# Reading a Tryptophan Corner: An Antibody Fv on an MmcQ/YjbR Family Protein

A tryptophan that follows two glycines is the landmark of this site. It offers a broad aromatic face, and a lysine sits three residues further on. The target is an MmcQ/YjbR family DNA-binding protein from Rhizobiaceae, and the binder is an antibody Fv. The structures and the verdicts on binding all came from a structure prediction model, not from the lab.

Target: MRTEDLEKRALGLPGAVESAHFGKRDFRVGNRIFMSLPEAGRAVVKFTPDQQKLFLETEPGVCAAVPGGWGLKGWTSVYFADADEDIIGHVMDTAWRNVAPKTLIKTTAGD

Starting binder: VH: EVQLVESGGGLVQPGGSLRLSCAASGFTLSNYEIHWVRQAPGKGLEWVAVVSLKKNTINYADSVKGRFTISADTSKNTAYLQMNSLRAEDTAVYYCSRLVHRTEDPEDYWGQGTLVTVSS VL: DIQMTQSPSSLSASVGDRVTITCRASQDNDYLLAWYQQKPGKAPKLLIYSDDYLQSGVPSRFSGSRSGTDFTLTISSLQPEDFATYYCQQEYFMSGITTFGQGTKVEIK

The two are predicted to dock like this:
Amino acid sequence: MRTEDLEKRALGLPGAVESAHFGKRDFRVGNRIFMSLPEAGRAVVKFTPDQQKLFLETEPGVCAAVPGGWGLKGWTSVYFADADEDIIGHVMDTAWRNVAPKTLIKTTAGD
Amino acid sequence: EVQLVESGGGLVQPGGSLRLSCAASGFTLSNYEIHWVRQAPGKGLEWVAVVSLKKNTINYADSVKGRFTISADTSKNTAYLQMNSLRAEDTAVYYCSRLVHRTEDPEDYWGQGTLVTVSS
Amino acid sequence: DIQMTQSPSSLSASVGDRVTITCRASQDNDYLLAWYQQKPGKAPKLLIYSDDYLQSGVPSRFSGSRSGTDFTLTISSLQPEDFATYYCQQEYFMSGITTFGQGTKVEIK
């Protein structure tokens, strides 16, 4: 999956916008970050610790915990270049739902 | 044994400059975020700046932005804080620190501090 | 932009008391919080990192918690060696940009 495809998919999520924090690109909904792009080939997404544990077990070649305290709170690296697009789609949707306003989640149909 | 040793503090007039050094031993400085934190006499801690060579990241507190420059020299395993246009409110003990919550090493490390006095 | 308000600025308590120190961020979410102890003439010492993780070697009477923008350090049973100043510290989302609270001086008695 190319970086451009990742960006297009992220911006296709309801209310998603691209922004930045201190020179690093990020993607937000309701002004909360669900994904960042700190370097080529690696995204970082907002999971809960339980979601992180699940993805590390099921997608160990794609997902890894961010080192240190941010990883302890569920932030997870995603190596998307050779990953299945359906897996990246699930990853993004999961992260988006963790930070999206509840009203927006309801109006986009689904839980 | 991990150690951080600050040096370069002293007395300087307002508008002057000083360069602080933070010599690291027992670890490779380029693998960690190195912070400068200051404490004015009888006051609380104030974060000043961070450098991370691995993350290509440099950031400053608003109070020092444009006047202070943080850097690191991997060949000397040393971080620096260049302080220009010094003001009386910059008077403080300056610590360098390797804060734990940004690395997998569970320990925080602080130097002993170096005093900077900005006075006429 | 991002500011921390720490309260109280000082307190007096007896040995064995439960002590609570609060820190409030000006905006919600995307922070990691730590708590530091500082004794006079010494560099700060880490107690709690990543909101609620106890640092190795720190007594279990210390705990941290987070509810939205409110962060709390609790000492369940104050000991004589806990006389110190306590600081909250936060980092904005993986930036290294850090803010300390103003500090809380804990006096025994």
């Amino acid at each position: 999956m190319r970086t451009e495809d990742l960006e297009k998919r992220a911006l296709g999520l309801p209310g998603a916008v691209e922004s930045a924090h201190f020179g690093k690109r990020d993607f937000r909904v309701g002004n909360r970050i669900f994904m960042s792009l700190p370097e080529a080939g690696r995204a970082v997404v907002k999971f809960t610790p339980d979601q992180q544990k699940l993805f590390l077990e099921t997608e160990p070649g794609v997902c890894a915990a961010v080192p240190g305290g941010w990883g302890l709170k569920g932030w997870t690296s995603v190596y998307f270049a050779d990953a299945d697009e359906d897996i990246i789609g699930h990853v993004m949707d999961t992260a988006w739902r963790n930070v999206a306003p509840k009203t927006l989640i309801k109006t986009t149909a689904g839980d | 044994e991990v150690q951080l040793v600050e040096s370069g503090g002293g007395l300087v007039q307002p508008g002057g400059s000083l360069r602080l050094s933070c010599a690291a031993s027992g670890f490779t400085l380029s693998n960690y975020e190195i912070h400068w934190v200051r404490q004015a006499p009888g006051k609380g801690l104030e974060w000043v700046a961070v450098v991370s060579l691995k993350k290509n990241t440099i950031n400053y507190a608003d109070s020092v932005k444009g006047r202070f420059t943080i850097s690191a020299d991997t060949s000397k395993n040393t971080a620096y804080l260049q302080m220009n246009s010094l003001r009386a409110e910059d008077t403080a003990v300056y610590y360098c620190s390797r804060l734990v919550h940004r690395t997998e090493d569970p320990e925080d490390y602080w130097g002993q501090g170096t005093l900077v006095t900005v006075s006429s | 932009d991002i500011q921390m308000t720490q309260s109280p600025s000082s307190l007096s308590a007896s040995v064995g008391d439960r002590v609570t120190i609060t820190c409030r961020a000006s905006q919600d979410n995307d922070y990691l919080l730590a708590w530091y102890q500082q004794k006079p003439g010494k560099a700060p010492k880490l107690l709690i990192y990543s909101d609620d993780y106890l640092q190795s070697g720190v007594p279990s009477r210390f705990s941290g918690s987070r509810s939205g923008t409110d962060f709390t350090l609790t000492i369940s049973s104050l000991q004589p060696e806990d006389f110190a100043t306590y600081y909250c510290q936060q980092e904005y989302f993986m930036s290294g940009i850090t803010t300390f609270g103003q500090g809380t001086k804990v006096e025994i008695k």

Residues are numbered sequentially along each chain shown. Binder residues carry the prefix H: or L:, and target residues carry none.

The tryptophan is W70. In the starting model, L:E91 hydrogen-bonded to it and L:L32 lay against it and G69. L:F93 sat among H21, I33, S36, W70 and W75. L:D51 formed a salt bridge with K73, L:Y49 and L:Y53 covered L72, and L:Y92, L:S95 and L:I97 met F22. The heavy chain contributed mainly a backbone hydrogen bond between H:H101 and G69.

## CDR-L2 and the K73 edge

Trial 1 introduced L:S50V/L:D51Y, and it scored below the running best, which was still the starting design. V50 packed on L72 and K73, and Y51 also lay on K73, but the salt bridge from D51 was gone. Losing a negative charge beside a lysine probably hurt, though the pair cannot be separated.

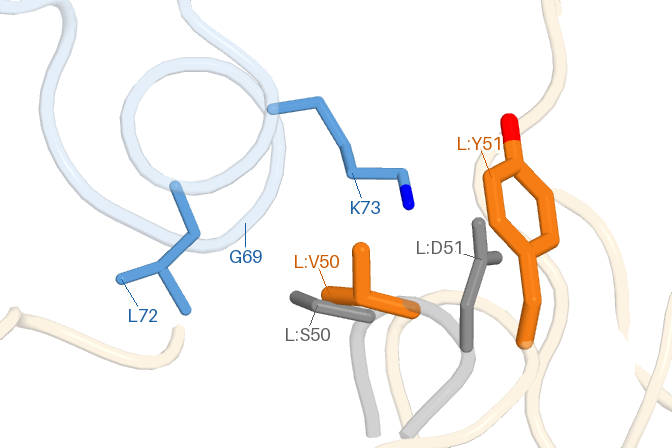
L:S50V and L:D51Y near G69, L72 and K73, with the old side chains in gray, the new ones in orange and the target in blue. Only one of the repeated predictions is pictured each time, with dashes for its possible hydrogen bonds; the description keeps to bonds found in a majority of the models.

Trial 2 combined L:Y53V/L:S95I, and the modelled interface deteriorated badly. Y53 had covered L72 and S95 had met F22, at separate places on the surface. The model could no longer place the binder with confidence, so no new contacts can be read. Valine offers less surface than tyrosine, and isoleucine is bulkier than serine; either change may have mattered. The starting design stayed in place.

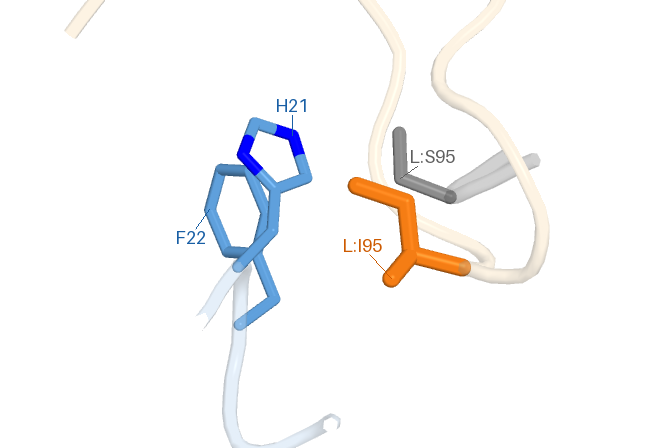
L:S95I near H21 and F22.

Trial 3 tested L:L32I alone, in CDR-L1, and was predicted to be neutral. I32 still packed on G69 and W70, and the side chain of L:S50 gained a hydrogen bond to the backbone of G69. Leucine and isoleucine are similar in size and greasiness, which probably explains the tie. The mutation was not carried forward.

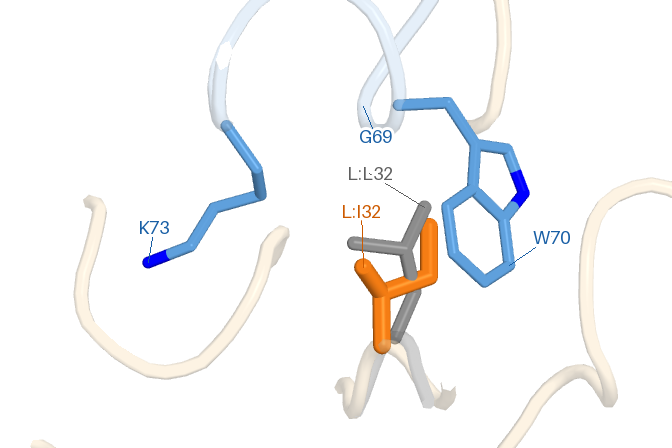
L:L32I near G69, W70 and K73.

## F22, W70 and the CDR-L1 loop

Trial 4 paired H:K55N/L:Y92N and came out behind in the prediction. K55 had only grazed K24, and N55 had no lasting contact. At the other site, Y92 had packed on F22, while N92 made only slight contact with H21, F22 and W70. L:F93 also let go of H21 and I33, though it picked up V44 and V66. A small polar side chain probably covers F22 less well than an aromatic one, but the trial does not isolate either mutation. The running best was unchanged.

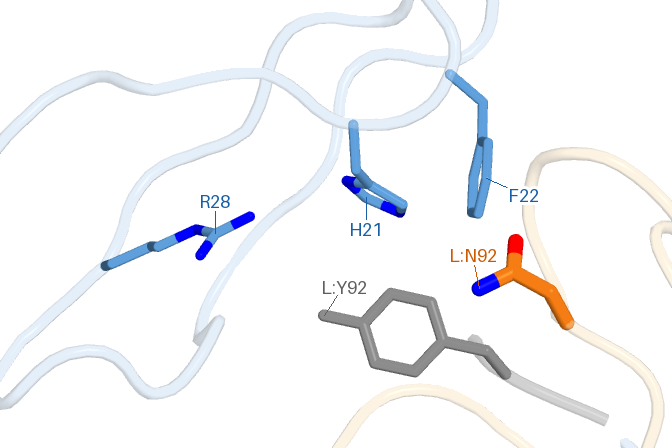
L:Y92N near H21, F22 and R28.

Trial 5 joined L:N29G/L:E91L and was predicted to be deleterious. E91 had both hydrogen-bonded to W70 and packed on it; L91 merely grazed it. The whole pose shifted, costing L:D51 its salt bridge with K73. A leucine side chain cannot hydrogen-bond, a likely part of the loss, although G29 changed too. The starting design was kept.

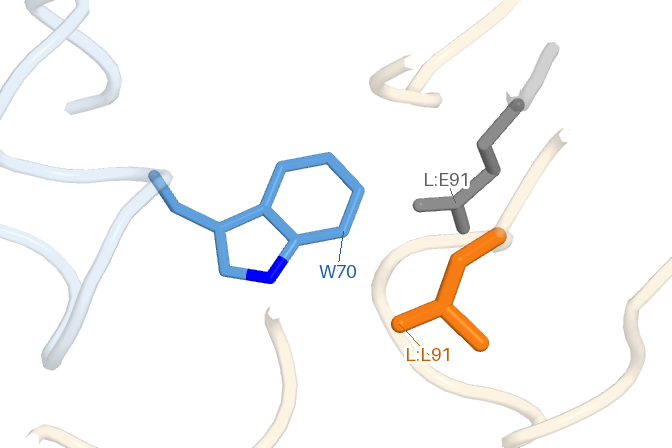
L:E91L near W70.

Trial 6 made the single mutation L:N29W, which scored below the running best. Neither N29 nor W29 held a steady contact with the target. The losses were elsewhere: the L:D51 salt bridge with K73, and the packing of L:F93 on H21 and I33. The large aromatic ring may have disturbed its surroundings without earning a contact of its own. It was set aside.

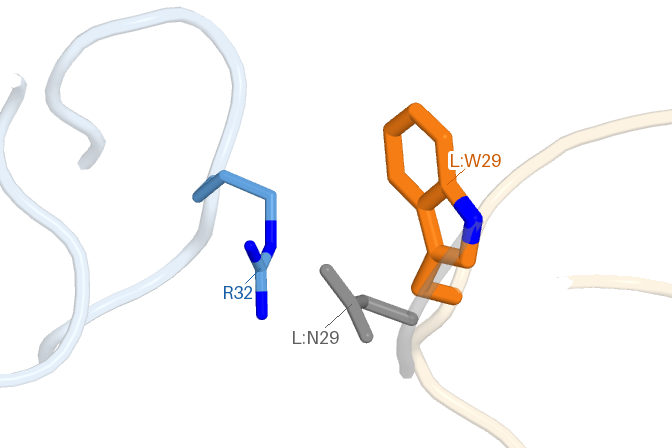
L:N29W near R32.

Trial 7 brought together H:E104L/L:N29H/L:E91G, and it fell far behind in the prediction. Neither H:E104 nor L:N29 had been in steady contact, whereas L:E91 had held W70. Glycine has no side chain to replace that hydrogen bond, a plausible contributor, but no confident placement emerged and the three mutations cannot be told apart. The starting design remained the running best.

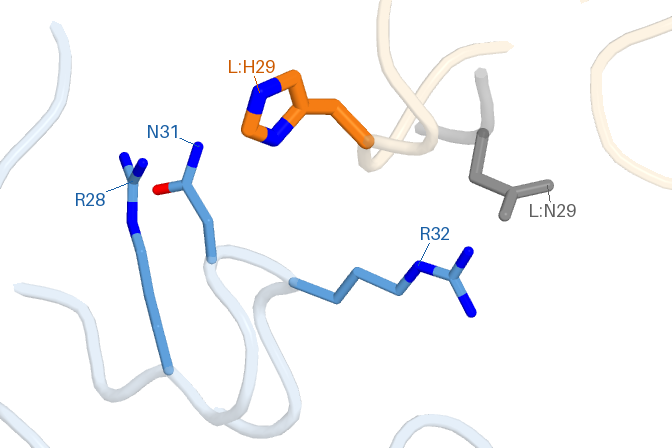
L:N29H near R28, N31 and R32.

## Beside G69, W70 and K73

Trial 8 returned to one position with L:L32E, and the modelled interface deteriorated. E32 still packed on G69 and W70, but the pose moved and L:E91 lost its packing on W70. A charged group is probably a poorer partner than leucine for that largely nonpolar patch. L32 was retained.

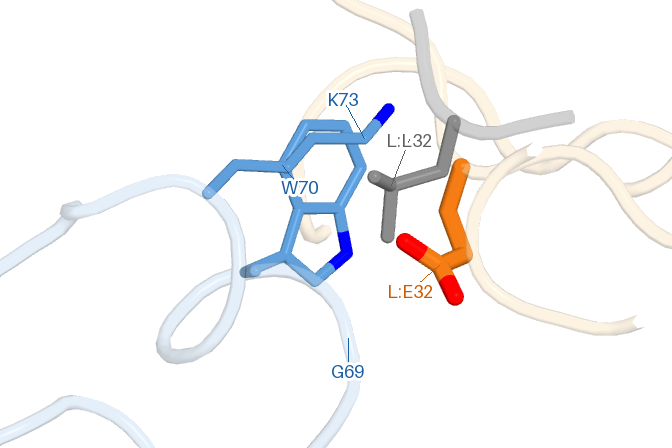
L:L32E near G69, W70 and K73.

Trial 9 changed L:S50F/L:D51R and scored far below the running best. F50 packed on G69 and L72, and L:D30 gained packing on W70. Yet R51 now stood close to K73, positive beside positive, where D51 had made a salt bridge. That repulsion is the likeliest cost, with F50's share unknown. Neither mutation was kept.

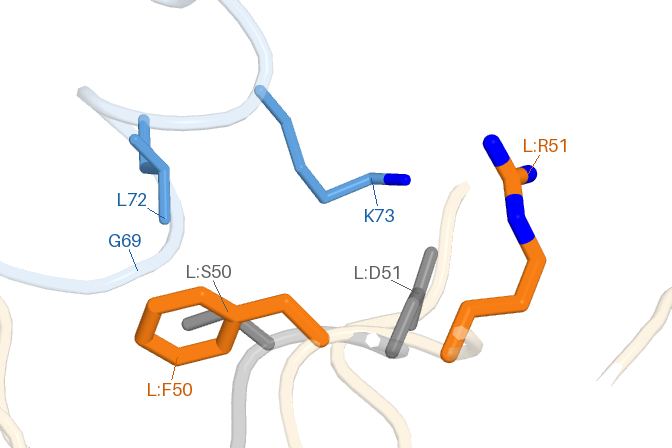
L:S50F and L:D51R near G69, L72 and K73.

Trial 10 made L:S95F alone, and it was predicted to be strongly deleterious. Serine had packed on F22; with phenylalanine there, the model found no dependable pose. The likely problem is bulk, since phenylalanine is much larger than serine. S95 stayed.

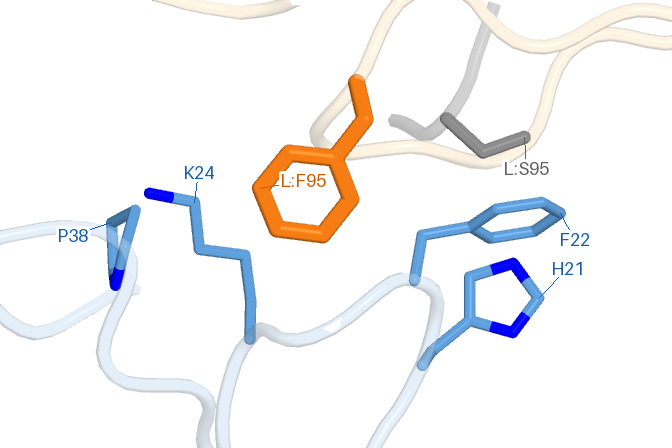
L:S95F near H21, F22, K24 and P38.

Trial 11 combined L:Y31G/L:L32I/L:S50N and came out behind in the prediction. N50 packed on G69, and I32 now touched W70 and K73. Against that, L:F93 lost S36, L:M94 lost W75, and L:R66 came close to K73 with the same charge. Because L:L32I had been neutral alone, suspicion falls on the other two mutations or on the combination. The running best did not change.

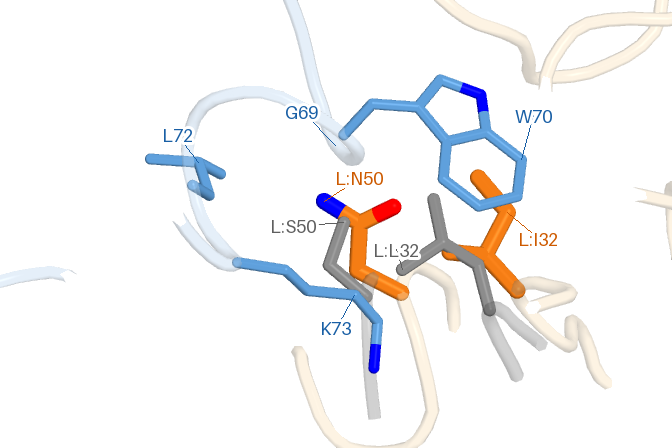
L:L32I and L:S50N near G69, W70, L72 and K73.

Trial 12 assembled L:L32R/L:D52E/L:S95G, and the modelled interface collapsed to far below the running best. L32 had packed on G69 and W70, D52 had brushed K73, and S95 had met F22. No reliable pose remained to show what replaced them. Arginine would add a positive charge near K73, which may have hurt, but the trial does not single it out. The starting design carried on.

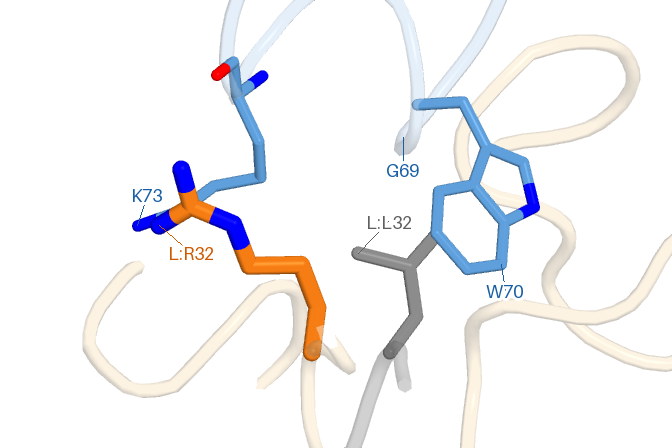
L:L32R near G69, W70 and K73, with the variant laid onto the earlier design's pose.

## K24 and F22

Trial 13 made the single mutation H:K55E in CDR-H2, and it was predicted to be beneficial. K55 had barely met K24; E55 made a hydrogen bond to K24 through its backbone. H:T103 also gained a backbone-to-backbone hydrogen bond with G68, and the side chain of L:S50 gained one to the backbone of G69. Replacing a positive charge near a lysine with a negative one is the simplest explanation. This design became the running best.

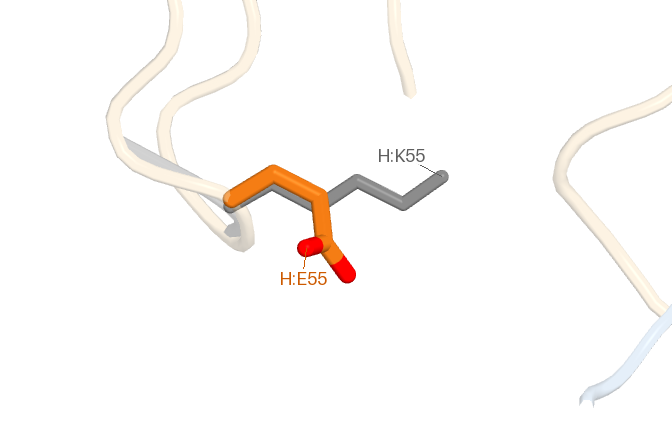
H:K55E, with no target residue close enough to be drawn.

Trial 14 put L:Y49D/L:Y92N/L:F93I onto that design and scored far below it. Y49 had covered L72, Y92 had packed on F22, and F93 had been the central aromatic contact. All three aromatic rings went at once, and the model lost any confident pose. Less aromatic surface is a reasonable suspicion, but the blame cannot be divided. The trial 13 design held its place.

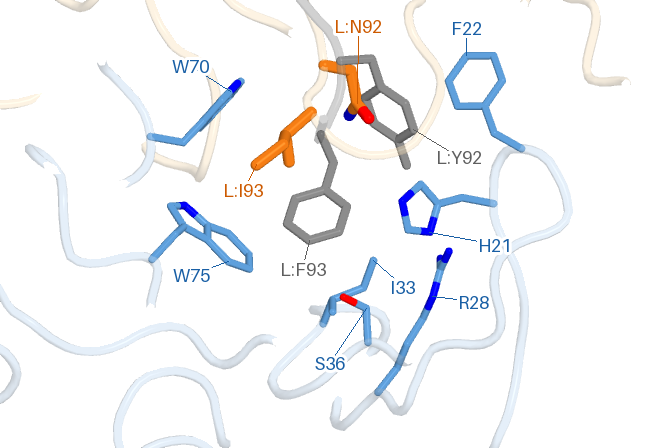
L:F93I and L:Y92N near H21, F22, R28, I33, S36, W70 and W75.

Trial 15 tested L:Y92W alone and was predicted to be deleterious. W92 gave up the packing on F22 for a faint touch on W70. L:D30 lost its salt bridge with R32 and its hydrogen bond to the backbone of I33, and L:M94 lost W75. Tryptophan is aromatic too, so aromaticity alone was not enough; its larger size may have upset the fit. Y92 was kept.

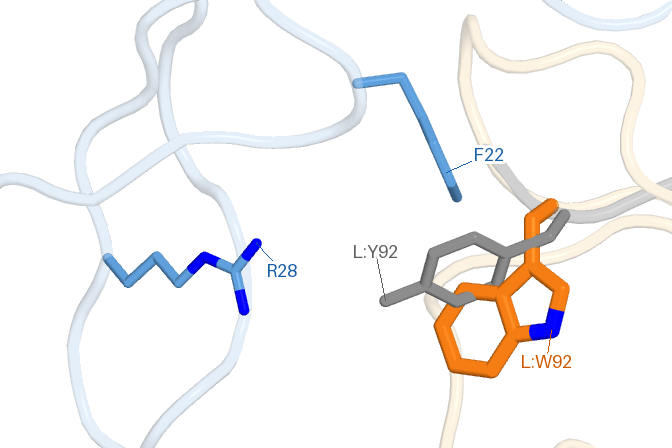
L:Y92W near F22 and R28.

## R32 and the heavy-chain loops

Trial 16 paired L:N29D/L:L33I in CDR-L1, and the modelled interface improved. D29 made a hydrogen bond to R32 through its backbone, L:D28 gained a salt bridge with R32, and L:D30 packed on the same arginine. I33, like L33 before it, had no steady target contact. The L:D51 salt bridge with K73 was lost, yet the balance was favorable. Extra negative charge near an arginine probably helped, though L33I was not tested apart. Both mutations were carried forward.

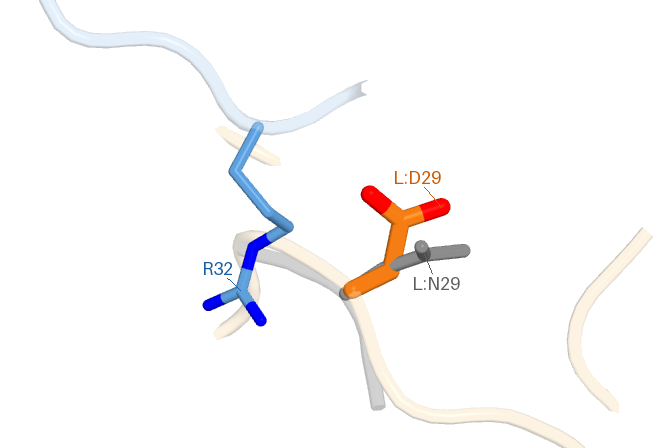
L:N29D near R32.

Trial 17 changed three heavy-chain residues, H:L29I/H:L53V/H:L99F, and scored above the running best. None of them touched the target steadily before or after. Around them, H:E55 gained a salt bridge with K24, and H:T57 and H:N59 began packing on F22. In exchange, H:H101 lost its backbone bond with G69, L:E91 its packing on W70, and L:Y92 its packing on F22. The effect was presumably indirect, perhaps through loop shape, but the contacts do not settle it. All three mutations joined the running best.

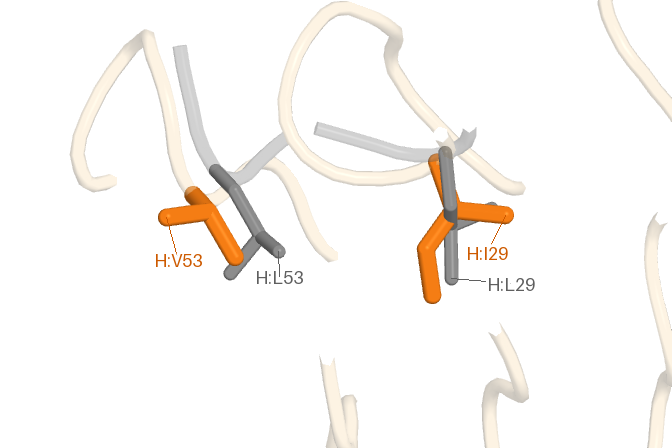
H:L29I and H:L53V, with the old binder laid onto the new pose and no target residue close enough to be drawn.

Trial 18 applied H:E55S/L:D28N/L:L32F and came out far behind in the prediction. E55 had bridged to K24, D28 had bridged to R32, and L32 had packed on W70 and K73. No confident pose survived. Two negative charges facing basic residues disappeared together, a likely cause, but F32 was present as well. The trial 17 design stayed ahead.

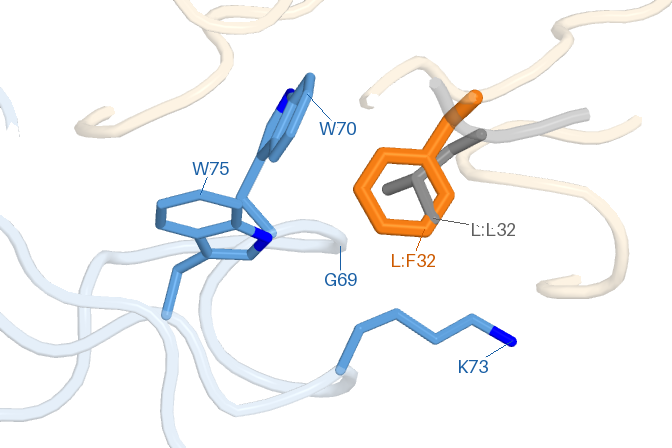
L:L32F near G69, W70, K73 and W75.

## The final design

The overall best was therefore the trial 17 design, carrying H:K55E, L:N29D/L:L33I and H:L29I/H:L53V/H:L99F. It was predicted to be far better than the start.

Final binder: VH: EVQLVESGGGLVQPGGSLRLSCAASGFTISNYEIHWVRQAPGKGLEWVAVVSVKENTINYADSVKGRFTISADTSKNTAYLQMNSLRAEDTAVYYCSRFVHRTEDPEDYWGQGTLVTVSS VL: DIQMTQSPSSLSASVGDRVTITCRASQDDDYLIAWYQQKPGKAPKLLIYSDDYLQSGVPSRFSGSRSGTDFTLTISSLQPEDFATYYCQQEYFMSGITTFGQGTKVEIK

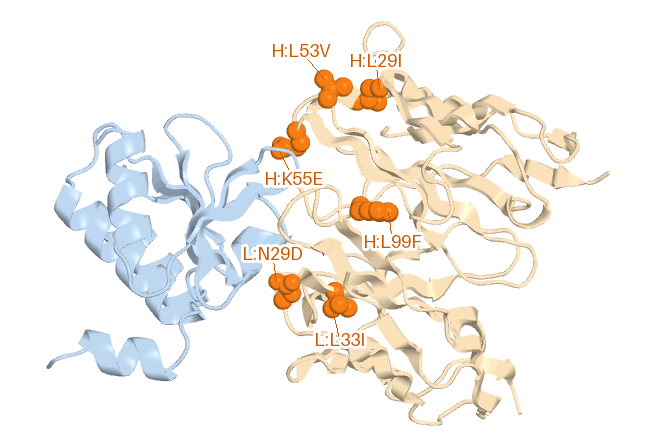
The whole final complex, with the target in pale blue, the binder in pale orange and the side chains that differ from the start as orange spheres.

## What this target wants from a binder

The predictions favor negative charge facing the target's basic residues. In the final model, H:E55 paired with K24, L:D28 and L:D30 with R32, and L:D52 with K73. Position H:55 has the clearest support, because K55E was tested alone. The case for L:N29D is softer, since L33I came with it. At L:51, arginine beside K73 looks worth avoiding, although aspartate's own salt bridge there proved dispensable.

Around W70, the predictions favor an uncharged aliphatic side chain at L:32: leucine and isoleucine tied, and glutamate fell behind. Arginine and phenylalanine fared badly there only in combinations. L:F93 remained a central aromatic contact with W70 and W75, and its replacement was never tested alone.

Near F22, keep L:S95 small, as phenylalanine alone was strongly disfavored. Keep tyrosine at L:92, where tryptophan alone scored lower; in the final model it hydrogen-bonded to R28 instead of packing on F22. Avoid tryptophan at L:29. Finally, residues that never touch the target can still matter, as the heavy-chain trio suggests, though which of the three counted remains unknown.